The target is probable disease resistance protein RPP1 from Coffea, possibly a single domain of it.

Target sequence: MCESFTRLPVEMFESCTSIFPLDLRRTPSLESFSLWWCPNLIAEMPSGFGYLTSLRNVEIGPFSDYSVIEFDWAGLASSSTLRHMSLRGMPDMKSLPHQLQDLTTITSLSLRDFGAIEALPDWLGNLASLDELILFGCEKLEYLPSMAAMERLKLRRLEIGNCPLLTETCTPQSGSEWPKISNIQELEID

Starting minibinder sequence: MPRKKRLVPQPPEGKPGIVMYDPDTNVFIAINLETLKMKEFDADNLDEEEVEDFGFKIVEVDE

Co-folded model of the target and the binder:
Amino acid sequence: MCESFTRLPVEMFESCTSIFPLDLRRTPSLESFSLWWCPNLIAEMPSGFGYLTSLRNVEIGPFSDYSVIEFDWAGLASSSTLRHMSLRGMPDMKSLPHQLQDLTTITSLSLRDFGAIEALPDWLGNLASLDELILFGCEKLEYLPSMAAMERLKLRRLEIGNCPLLTETCTPQSGSEWPKISNIQELEID
Amino acid sequence: MPRKKRLVPQPPEGKPGIVMYDPDTNVFIAINLETLKMKEFDADNLDEEEVEDFGFKIVEVDE
Repeated sequence: MCESFTRLPVEMFESCTSIFPLDLRRTPSLESFSLWWCPNLIAEMPSGFGYLTSLRNVEIGPFSDYSVIEFDWAGLASSSTLRHMSLRGMPDMKSLPHQLQDLTTITSLSLRDFGAIEALPDWLGNLASLDELILFGCEKLEYLPSMAAMERLKLRRLEIGNCPLLTETCTPQSGSEWPKISNIQELEID
Repeated sequence: MPRKKRLVPQPPEGKPGIVMYDPDTNVFIAINLETLKMKEFDADNLDEEEVEDFGFKIVEVDE
């Protein structure tokens, strides 16, 4: 019975930006956590996600550059149950956060609205459990990881939506990136 | 073959919020980060009017 995550007064928010009002130790059974549209929020969870022993799904974004640095990546990486990671665009970043490579249990990665990223990094190929990749609204994205990295991923499903440059390079038969994805079982390109 | 859908409360686009799901109680725990209010929603009986009064909306997501 959750009577409250204590609703802390506005004074708490104003007086300490590094203190988050949630105490995740009180809700270890959480399956999903989503944080949207608060790019300057500093999560007071350096061990916070590590308390969530049933966590399966995380959706976050957009971030500021500062919030990316302060986000509890180590807590997420300590999870043995995390399966689904969704990130919404970080407009000032030219690359994905390298901490994603530590999330080795995820089976699904969704990247939405990364308007400045031009290529996906080859280290995505080291996500040994990943079988689904969803790319949406990445206006400048033109290149997938290398052929070798894509072969290591062995994706079952690839979804590409509103990524005009990548859609062009993934044109069946003629696109330069098409050989990397032609054998994927569930391929959706819009 | 249509994909399975799930109804979830979310803040409107551009509005800050947190949503968590606890399967033990089958509730969404929502925090409106503009008002700093928190509310629980029964996952099996999401009421559109109640969610909208809280400042969020109900969204269909793929599973």

All structures and binding outcomes here are computed predictions, with no measurement behind them.

## Design 1: two loop prolines

P12D+P16I has a strongly negative predicted effect. In the starting binder, Pro16 rests against target Trp37 and Cys38, while Pro12 only grazes Trp37. The variant cannot be placed reliably on the target. Proline restricts the backbone, so removing two may loosen this loop, although their contributions cannot be separated.

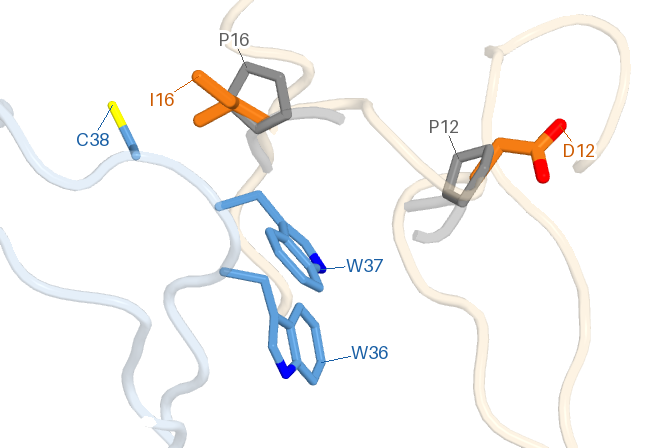
P12D+P16I laid onto the earlier pose near target Trp36, Trp37 and Cys38, with old side chains gray, new ones orange and target residues blue. Dashes in these pictures mark polar contacts in a single prediction; the text counts only contacts that most of the models share.

## Design 2: a lysine and an aspartate

K15L+D22N is predicted to be harmful. Binder position 15 only brushes target Trp36 and Trp37, whether it holds lysine or leucine. Asp22, on the binder's second strand, hydrogen-bonds to target Ser29; neutral Asn22 loses that bond, and neighbouring Asp24 also loses contact with the serine. A new backbone hydrogen bond from binder Pro12 to Trp37 apparently does not compensate.

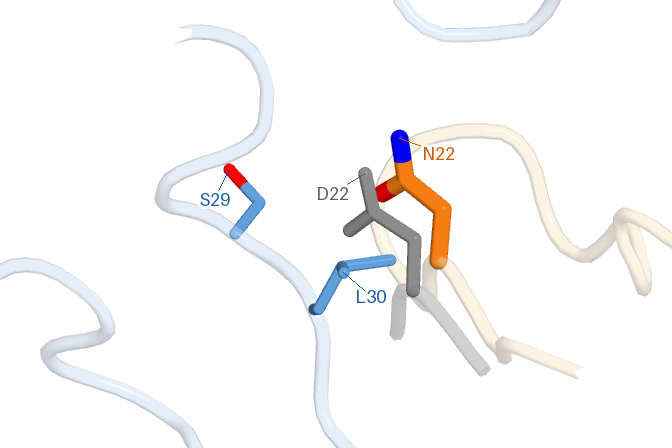
D22N beside target Ser29 and Leu30.

## Design 3: positions 10 and 14

With Q10Y+G14L, the modelled interaction gets much weaker. Gln10, on the binder's first strand, lies against target Trp36, and loop residue Gly14 sits at the fringe of target Trp37. No dependable pose emerges for the variant. Tyrosine may crowd the site, or leucine may prevent a turn that glycine allows.

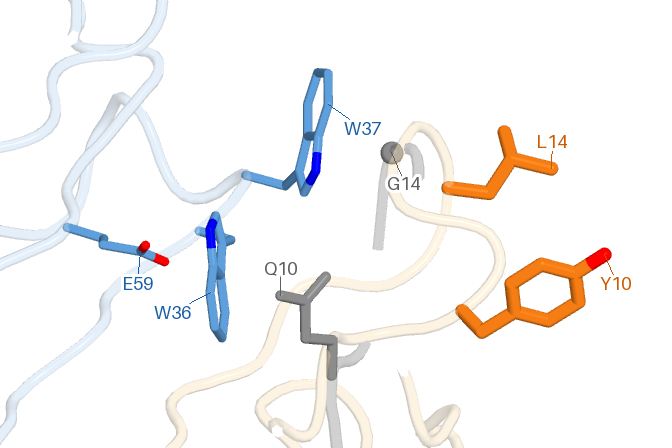
Q10Y+G14L laid onto the earlier pose near target Trp36, Trp37 and Glu59.

## Design 4: the first two strands

R6Q+G17L is predicted to be very harmful. Binder Arg6 has only a marginal contact with target Glu31, and glutamine has no consistent one. Leu17 keeps the backbone hydrogen bond that Gly17 makes with target Trp36, but the binder shifts. Its Arg3 loses a salt bridge to target Glu132, and its Met20 leaves target Leu22. Added bulk at position 17 could explain the displacement.

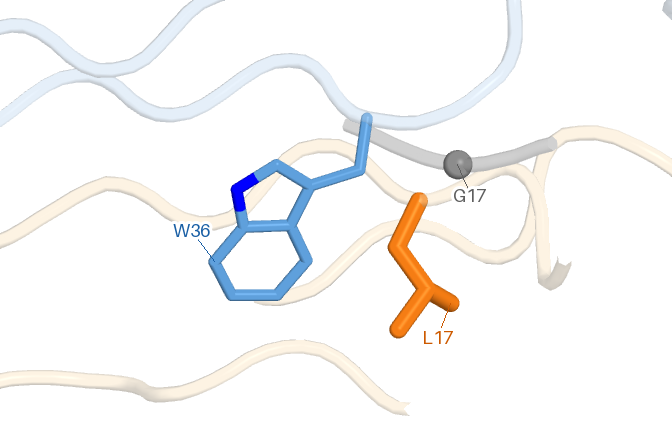
G17L beside target Trp36.

## Design 5: a methionine and a leucine

The predicted effect of M20I+L36N is strongly negative. Binder Met20 reaches into a hydrophobic patch formed by target Phe5, Leu22, Leu30 and Phe33, while Leu36, on the fourth strand, meets target Val10. The variant has no trustworthy pose. Branched isoleucine may fit less well than flexible methionine, and polar asparagine is a poor partner for valine.

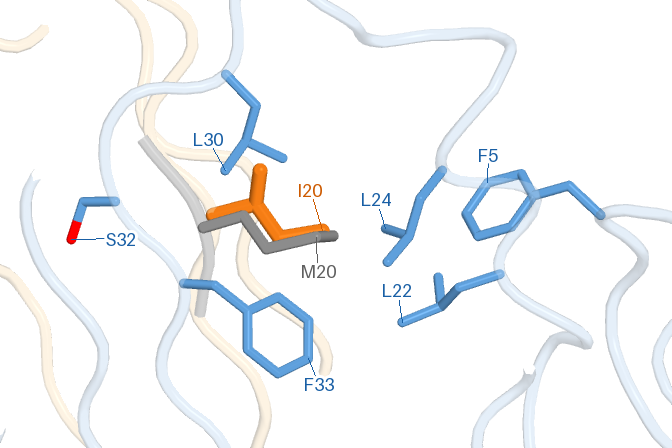
M20I among target Phe5, Leu22, Leu30 and Phe33.

## Design 6: positions 6 and 29

R6I+I29V makes the modelled interaction much weaker. Binder position 6 loses its faint contact with target Glu31, along with its positive charge. On the third strand, Ile29 touches target Phe5, whereas valine, one carbon smaller, has no stable partner. These modest losses do not fully explain so large an effect.

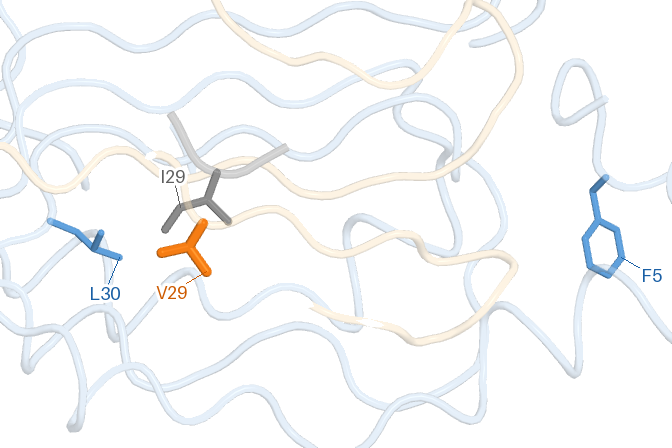
I29V near target Phe5 and Leu30.

## Design 7: moving a proline

For P16I+Y21P, the predicted effect is again strongly negative, and the binder's placement becomes uncertain. Tyr21 pairs through backbone hydrogen bonds with target Glu31 and Ser32. Proline lacks the amide hydrogen needed for such pairing and tends to disrupt strands. However, the ring of binder Pro16 is also removed from beside target Trp37 and Cys38, so either replacement could be responsible.

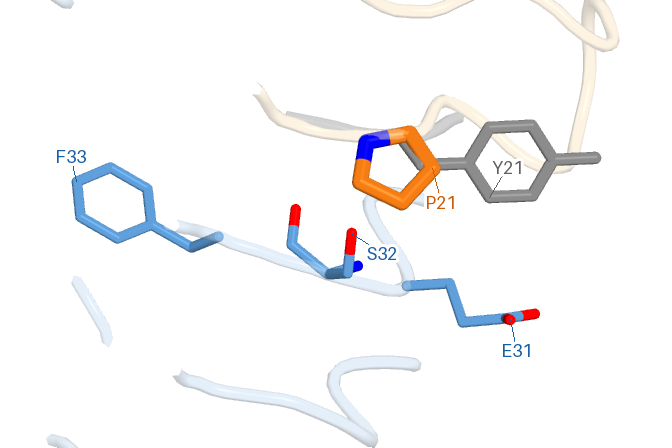
Y21P laid onto the earlier pose beside target Glu31, Ser32 and Phe33.

## Design 8: two new charges

Q10D+Y21R is predicted to be very harmful. The binder's shorter Asp10 scarcely reaches target Trp36. Arg21 preserves the backbone bonds to target Glu31 and Ser32 and still lies along Glu31, but forms no salt bridge with it. The pose moves, bringing binder Gly14 and Pro16 against target Met1 and Cys2 while binder Met20 loses target Leu22. Intact pairing at position 21 is evidently not enough.

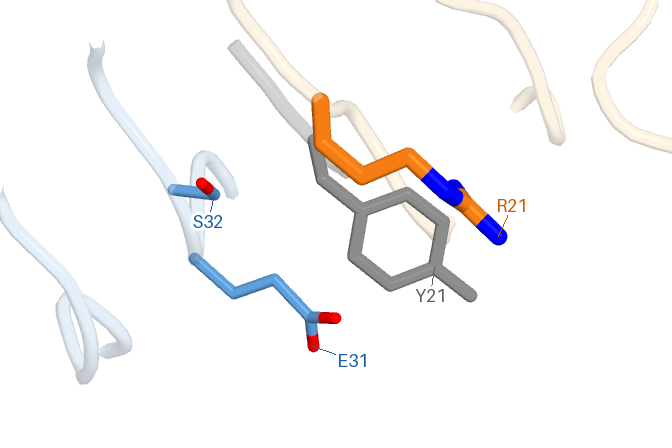
Y21R beside target Glu31 and Ser32.

## Design 9: two polar side chains

The modelled interaction gets weaker with P16S+L36N. Binder Ser16 hydrogen-bonds to the backbone of target Trp37, in place of proline's packing against Trp37 and Cys38. Asn36 fails to keep leucine's contact with target Val10, and binder Met20 again loses target Leu22. The milder outcome than in design 5, which shares L36N, suggests that Ile20 is less well tolerated than Ser16.

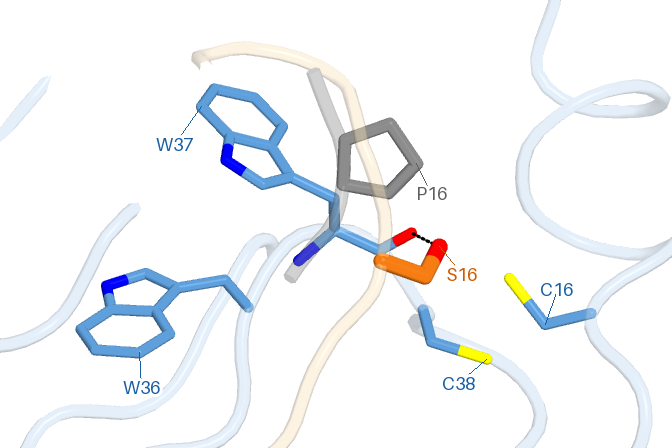
P16S near target Cys16, Trp36, Trp37 and Cys38.

## Design 10: both ends of the second strand

I18L+P23K has a positive predicted effect. Binder Leu18 keeps isoleucine's contacts with target Phe33 and Leu35, though not with Leu22. In the loop after the strand, Pro23 only leans on target Glu31. Lys23 also touches target Ser29 and Ser54 and adds a backbone hydrogen bond with Ser29, against which binder Asp22 now packs.

Replacing proline frees an amide hydrogen, plausibly extending the pairing between the chains, although Leu18 may share the credit. Both replacements are carried forward in the current lead.

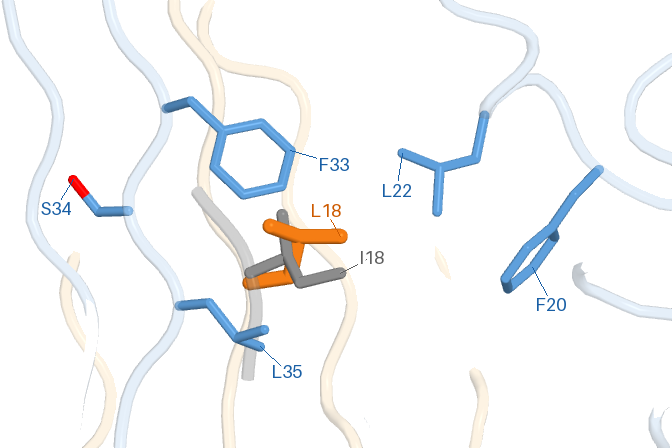
I18L among target Phe20, Leu22, Phe33, Ser34 and Leu35.

## Design 11: positions 19 and 33

Relative to the current lead, V19T+L33I is predicted to be harmful. Binder Thr19 retains the backbone bond with target Ser34 but loses valine's contact with target Trp36, as does binder Gln10. In a binder loop, Ile33 keeps target Cys38 but no longer reaches Leu41. Similar size does not guarantee similar packing: threonine is more polar than valine, and isoleucine branches earlier than leucine.

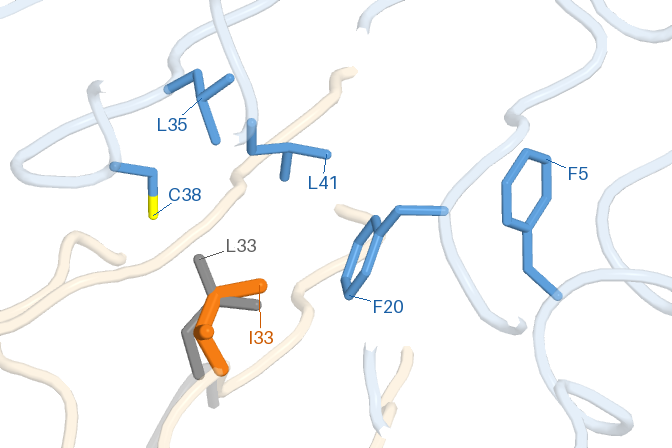
L33I near target Leu35, Cys38 and Leu41.

## Design 12: the loop after the second strand

K23V+D24E makes the modelled interaction stronger. Binder Val23 gives up lysine's contacts with target Glu31 and Ser54 but keeps both the packing and the backbone bond with Ser29, suggesting that the positive charge is dispensable. Glu24, one methylene longer than aspartate, gains a hydrogen bond to Ser29, while binder Asp22 loses its own. Glutamate may reach the serine more comfortably. This design, which retains Leu18, becomes the current lead.

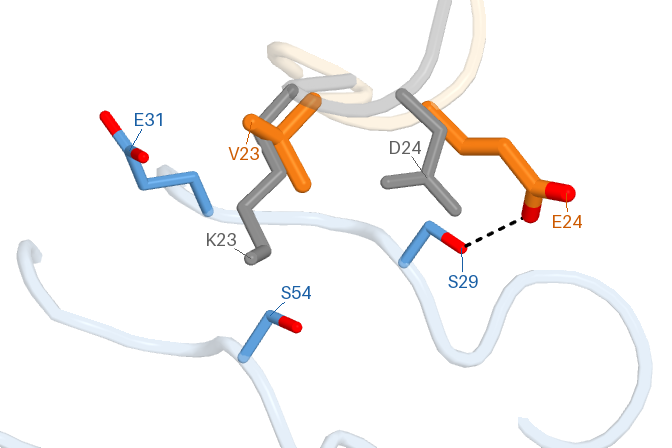
K23V+D24E near target Ser29, Glu31 and Ser54.

## Design 13: positions 18 and 23

The predicted effect of L18V+V23N is negative. The binder's smaller Val18 touches target Phe33 but not Leu35. Asn23 keeps the backbone bond with target Ser29, yet its packing moves to Glu31, and a salt bridge that binder Arg6 makes with Glu31 in the current lead disappears. The return of Asp22's bond to Ser29 and new contacts with target Pro9 and Pro21 appear insufficient to offset these losses.

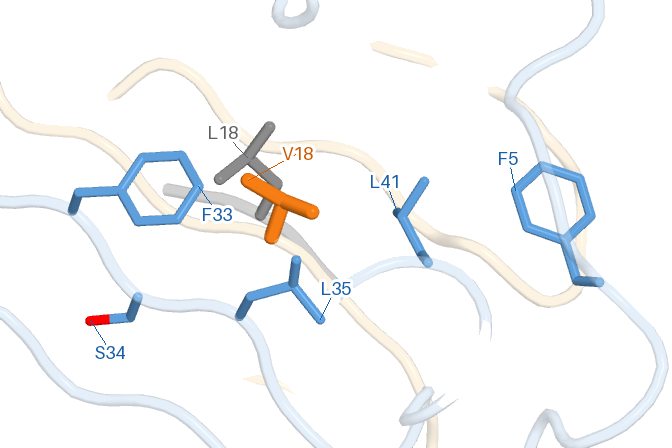
L18V near target Phe33, Ser34 and Leu35.

## Design 14: positions 20 and 36

With M20L+L36A, the modelled interaction becomes far weaker. Binder Leu20 keeps methionine's contacts with target Leu30 and Phe33 and adds Leu22, but Ala36 loses the contact that leucine now makes with target Met12. The binder shifts, its Val19 leaves target Trp36, and Asp22 takes over the Ser29 hydrogen bond from Glu24. Either the missing bulk at 36 or the altered shape at 20 could unseat it.

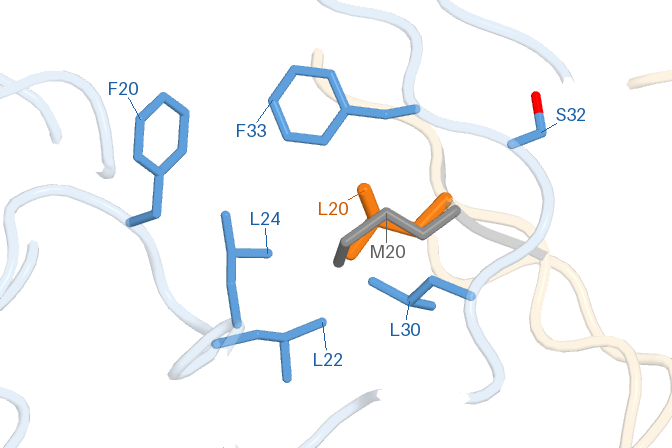
M20L among target Phe20, Leu22, Leu30 and Phe33.

## Design 15: two smaller side chains

L18A+I29V is predicted to be harmful. Binder Ala18 retains target Leu35 but loses Phe33, and Val29 loses isoleucine's glancing contact with target Leu30. Binder Ile31 picks up target Pro21, while Leu33 parts from target Leu41. Together with design 13, this suggests that position 18 needs enough bulk to span Phe33 and Leu35.

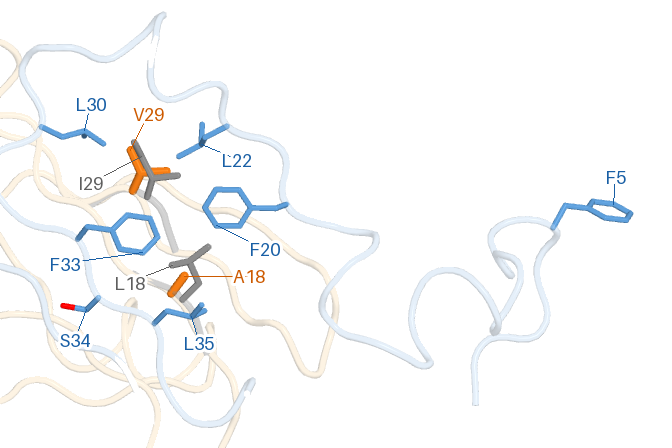
L18A+I29V near target Leu30, Phe33 and Leu35.

## Design 16: a serine and a leucine

Y21S+E24L has a negative predicted effect. Binder Ser21 maintains the pairing with target Glu31 and Ser32, but loses tyrosine's packing against Glu31 and an additional hydrogen bond to Ser32. Leu24 touches target Ser29, though its side chain cannot hydrogen-bond. The pose shifts, costing contacts with target Trp36 and Leu41 and placing binder Arg3 near the like charge of target Arg156.

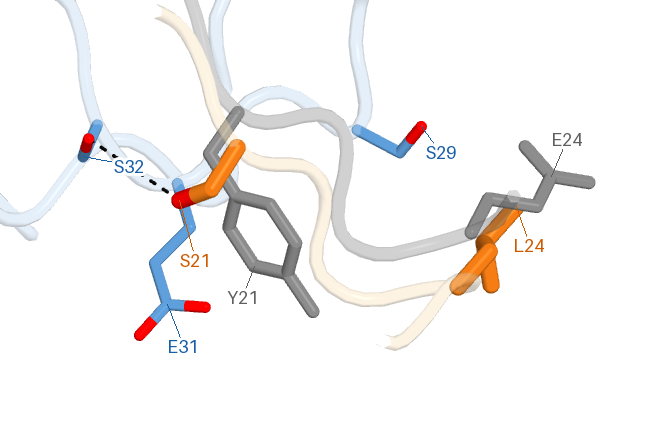
Y21S+E24L beside target Ser29, Glu31 and Ser32.

## Design 17: two glutamines

The modelled interaction also gets weaker with Y21Q+E24Q. Binder Gln21 keeps the backbone pairing but, like serine, loses the Glu31 packing and the extra Ser32 bond on the target. Gln24 stays against target Ser29, while the hydrogen bond passes to binder Asp22. The salt bridge from binder Arg6 to Glu31 is also lost. Glutamate's charge may matter here, since glutamine has almost the same shape.

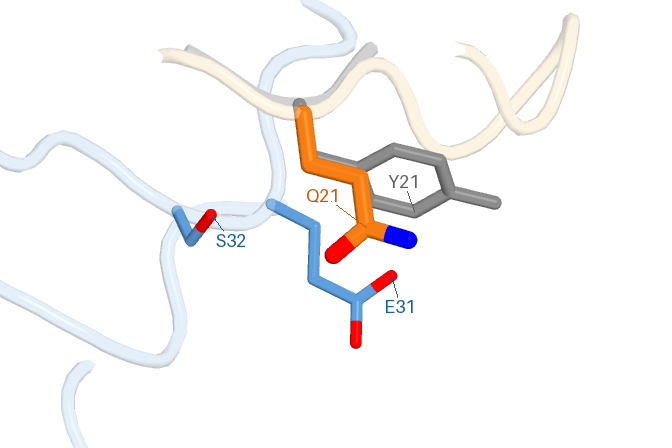
Y21Q beside target Glu31 and Ser32.

## Design 18: two glycines

P11G+E13G is predicted to be very harmful. Binder Pro11 lies against target Trp36, while Glu13 contacts target Trp37 and forms a salt bridge with Arg88. Both glycines merely skim Trp37. As the pose moves, binder Pro9 meets Trp36, but Gln10 and Val19 leave it and Arg6 loses its salt bridge. The loop probably loses both contact surface and rigidity.

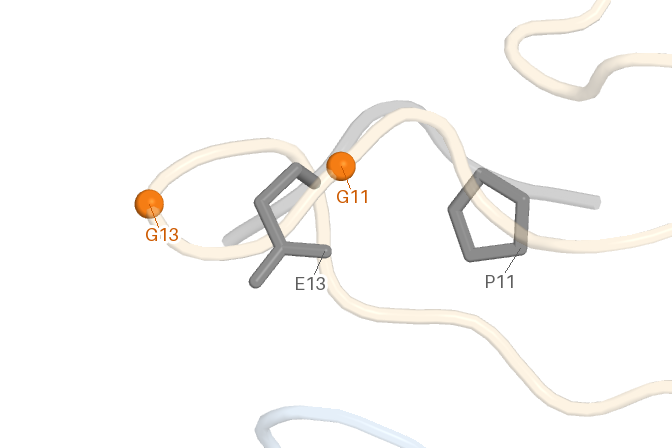
P11G+E13G with the old binder laid onto the new pose, where no target residue is close enough to be drawn.

## What the predictions favor

Design 12 is the best overall, carrying I18L+P23V+D24E relative to the start. Its interface is modelled with confidence, and it is predicted to bind more strongly than the starting binder.

Final sequence: MPRKKRLVPQPPEGKPGLVMYDVETNVFIAINLETLKMKEFDADNLDEEEVEDFGFKIVEVDE

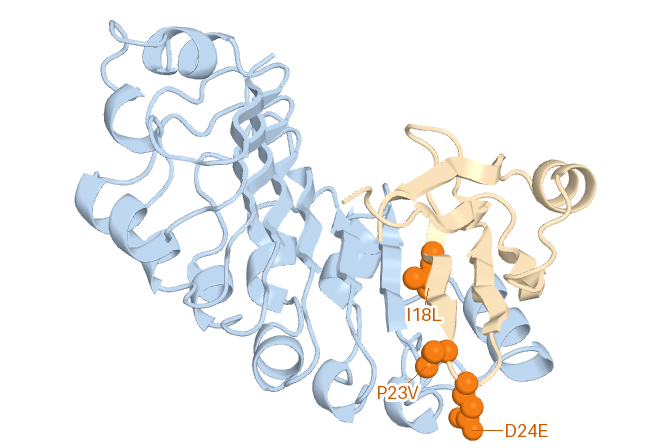
The final complex, with the target pale blue, the binder pale orange and side chains that differ from the start as orange spheres.

Because replacements come in pairs, preferences at single positions remain inferences. The predictions favor a binder strand whose Gly17, Val19 and Tyr21 pair with the target backbone between Glu31 and Trp36, extended to Ser29 by a non-proline residue at 23, here valine. Next to it, glutamate at 24 supplies a hydrogen bond to Ser29.

Hydrophobic side chains of suitable size and shape support this pairing. Binder Leu18 spans target Phe33 and Leu35, Met20 meets Leu30 and Phe33, Leu33 meets Cys38 and Leu41, and Ile31 and Leu36 meet Met12. Binder Gln10, Pro11, Glu13, Pro16 and Val19 cover target Trp36 and Trp37. Salt bridges link binder Arg3, Arg6 and Glu13 to target Glu132, Glu31 and Arg88, respectively.

The predictions disfavor bulk at binder glycines 14 and 17, removal of the loop prolines at 11, 12 and 16, and replacement of Tyr21, particularly by proline. They also argue against shrinking the hydrophobic side chains at 18, 29 and 36, or making those at 19 and 36 polar.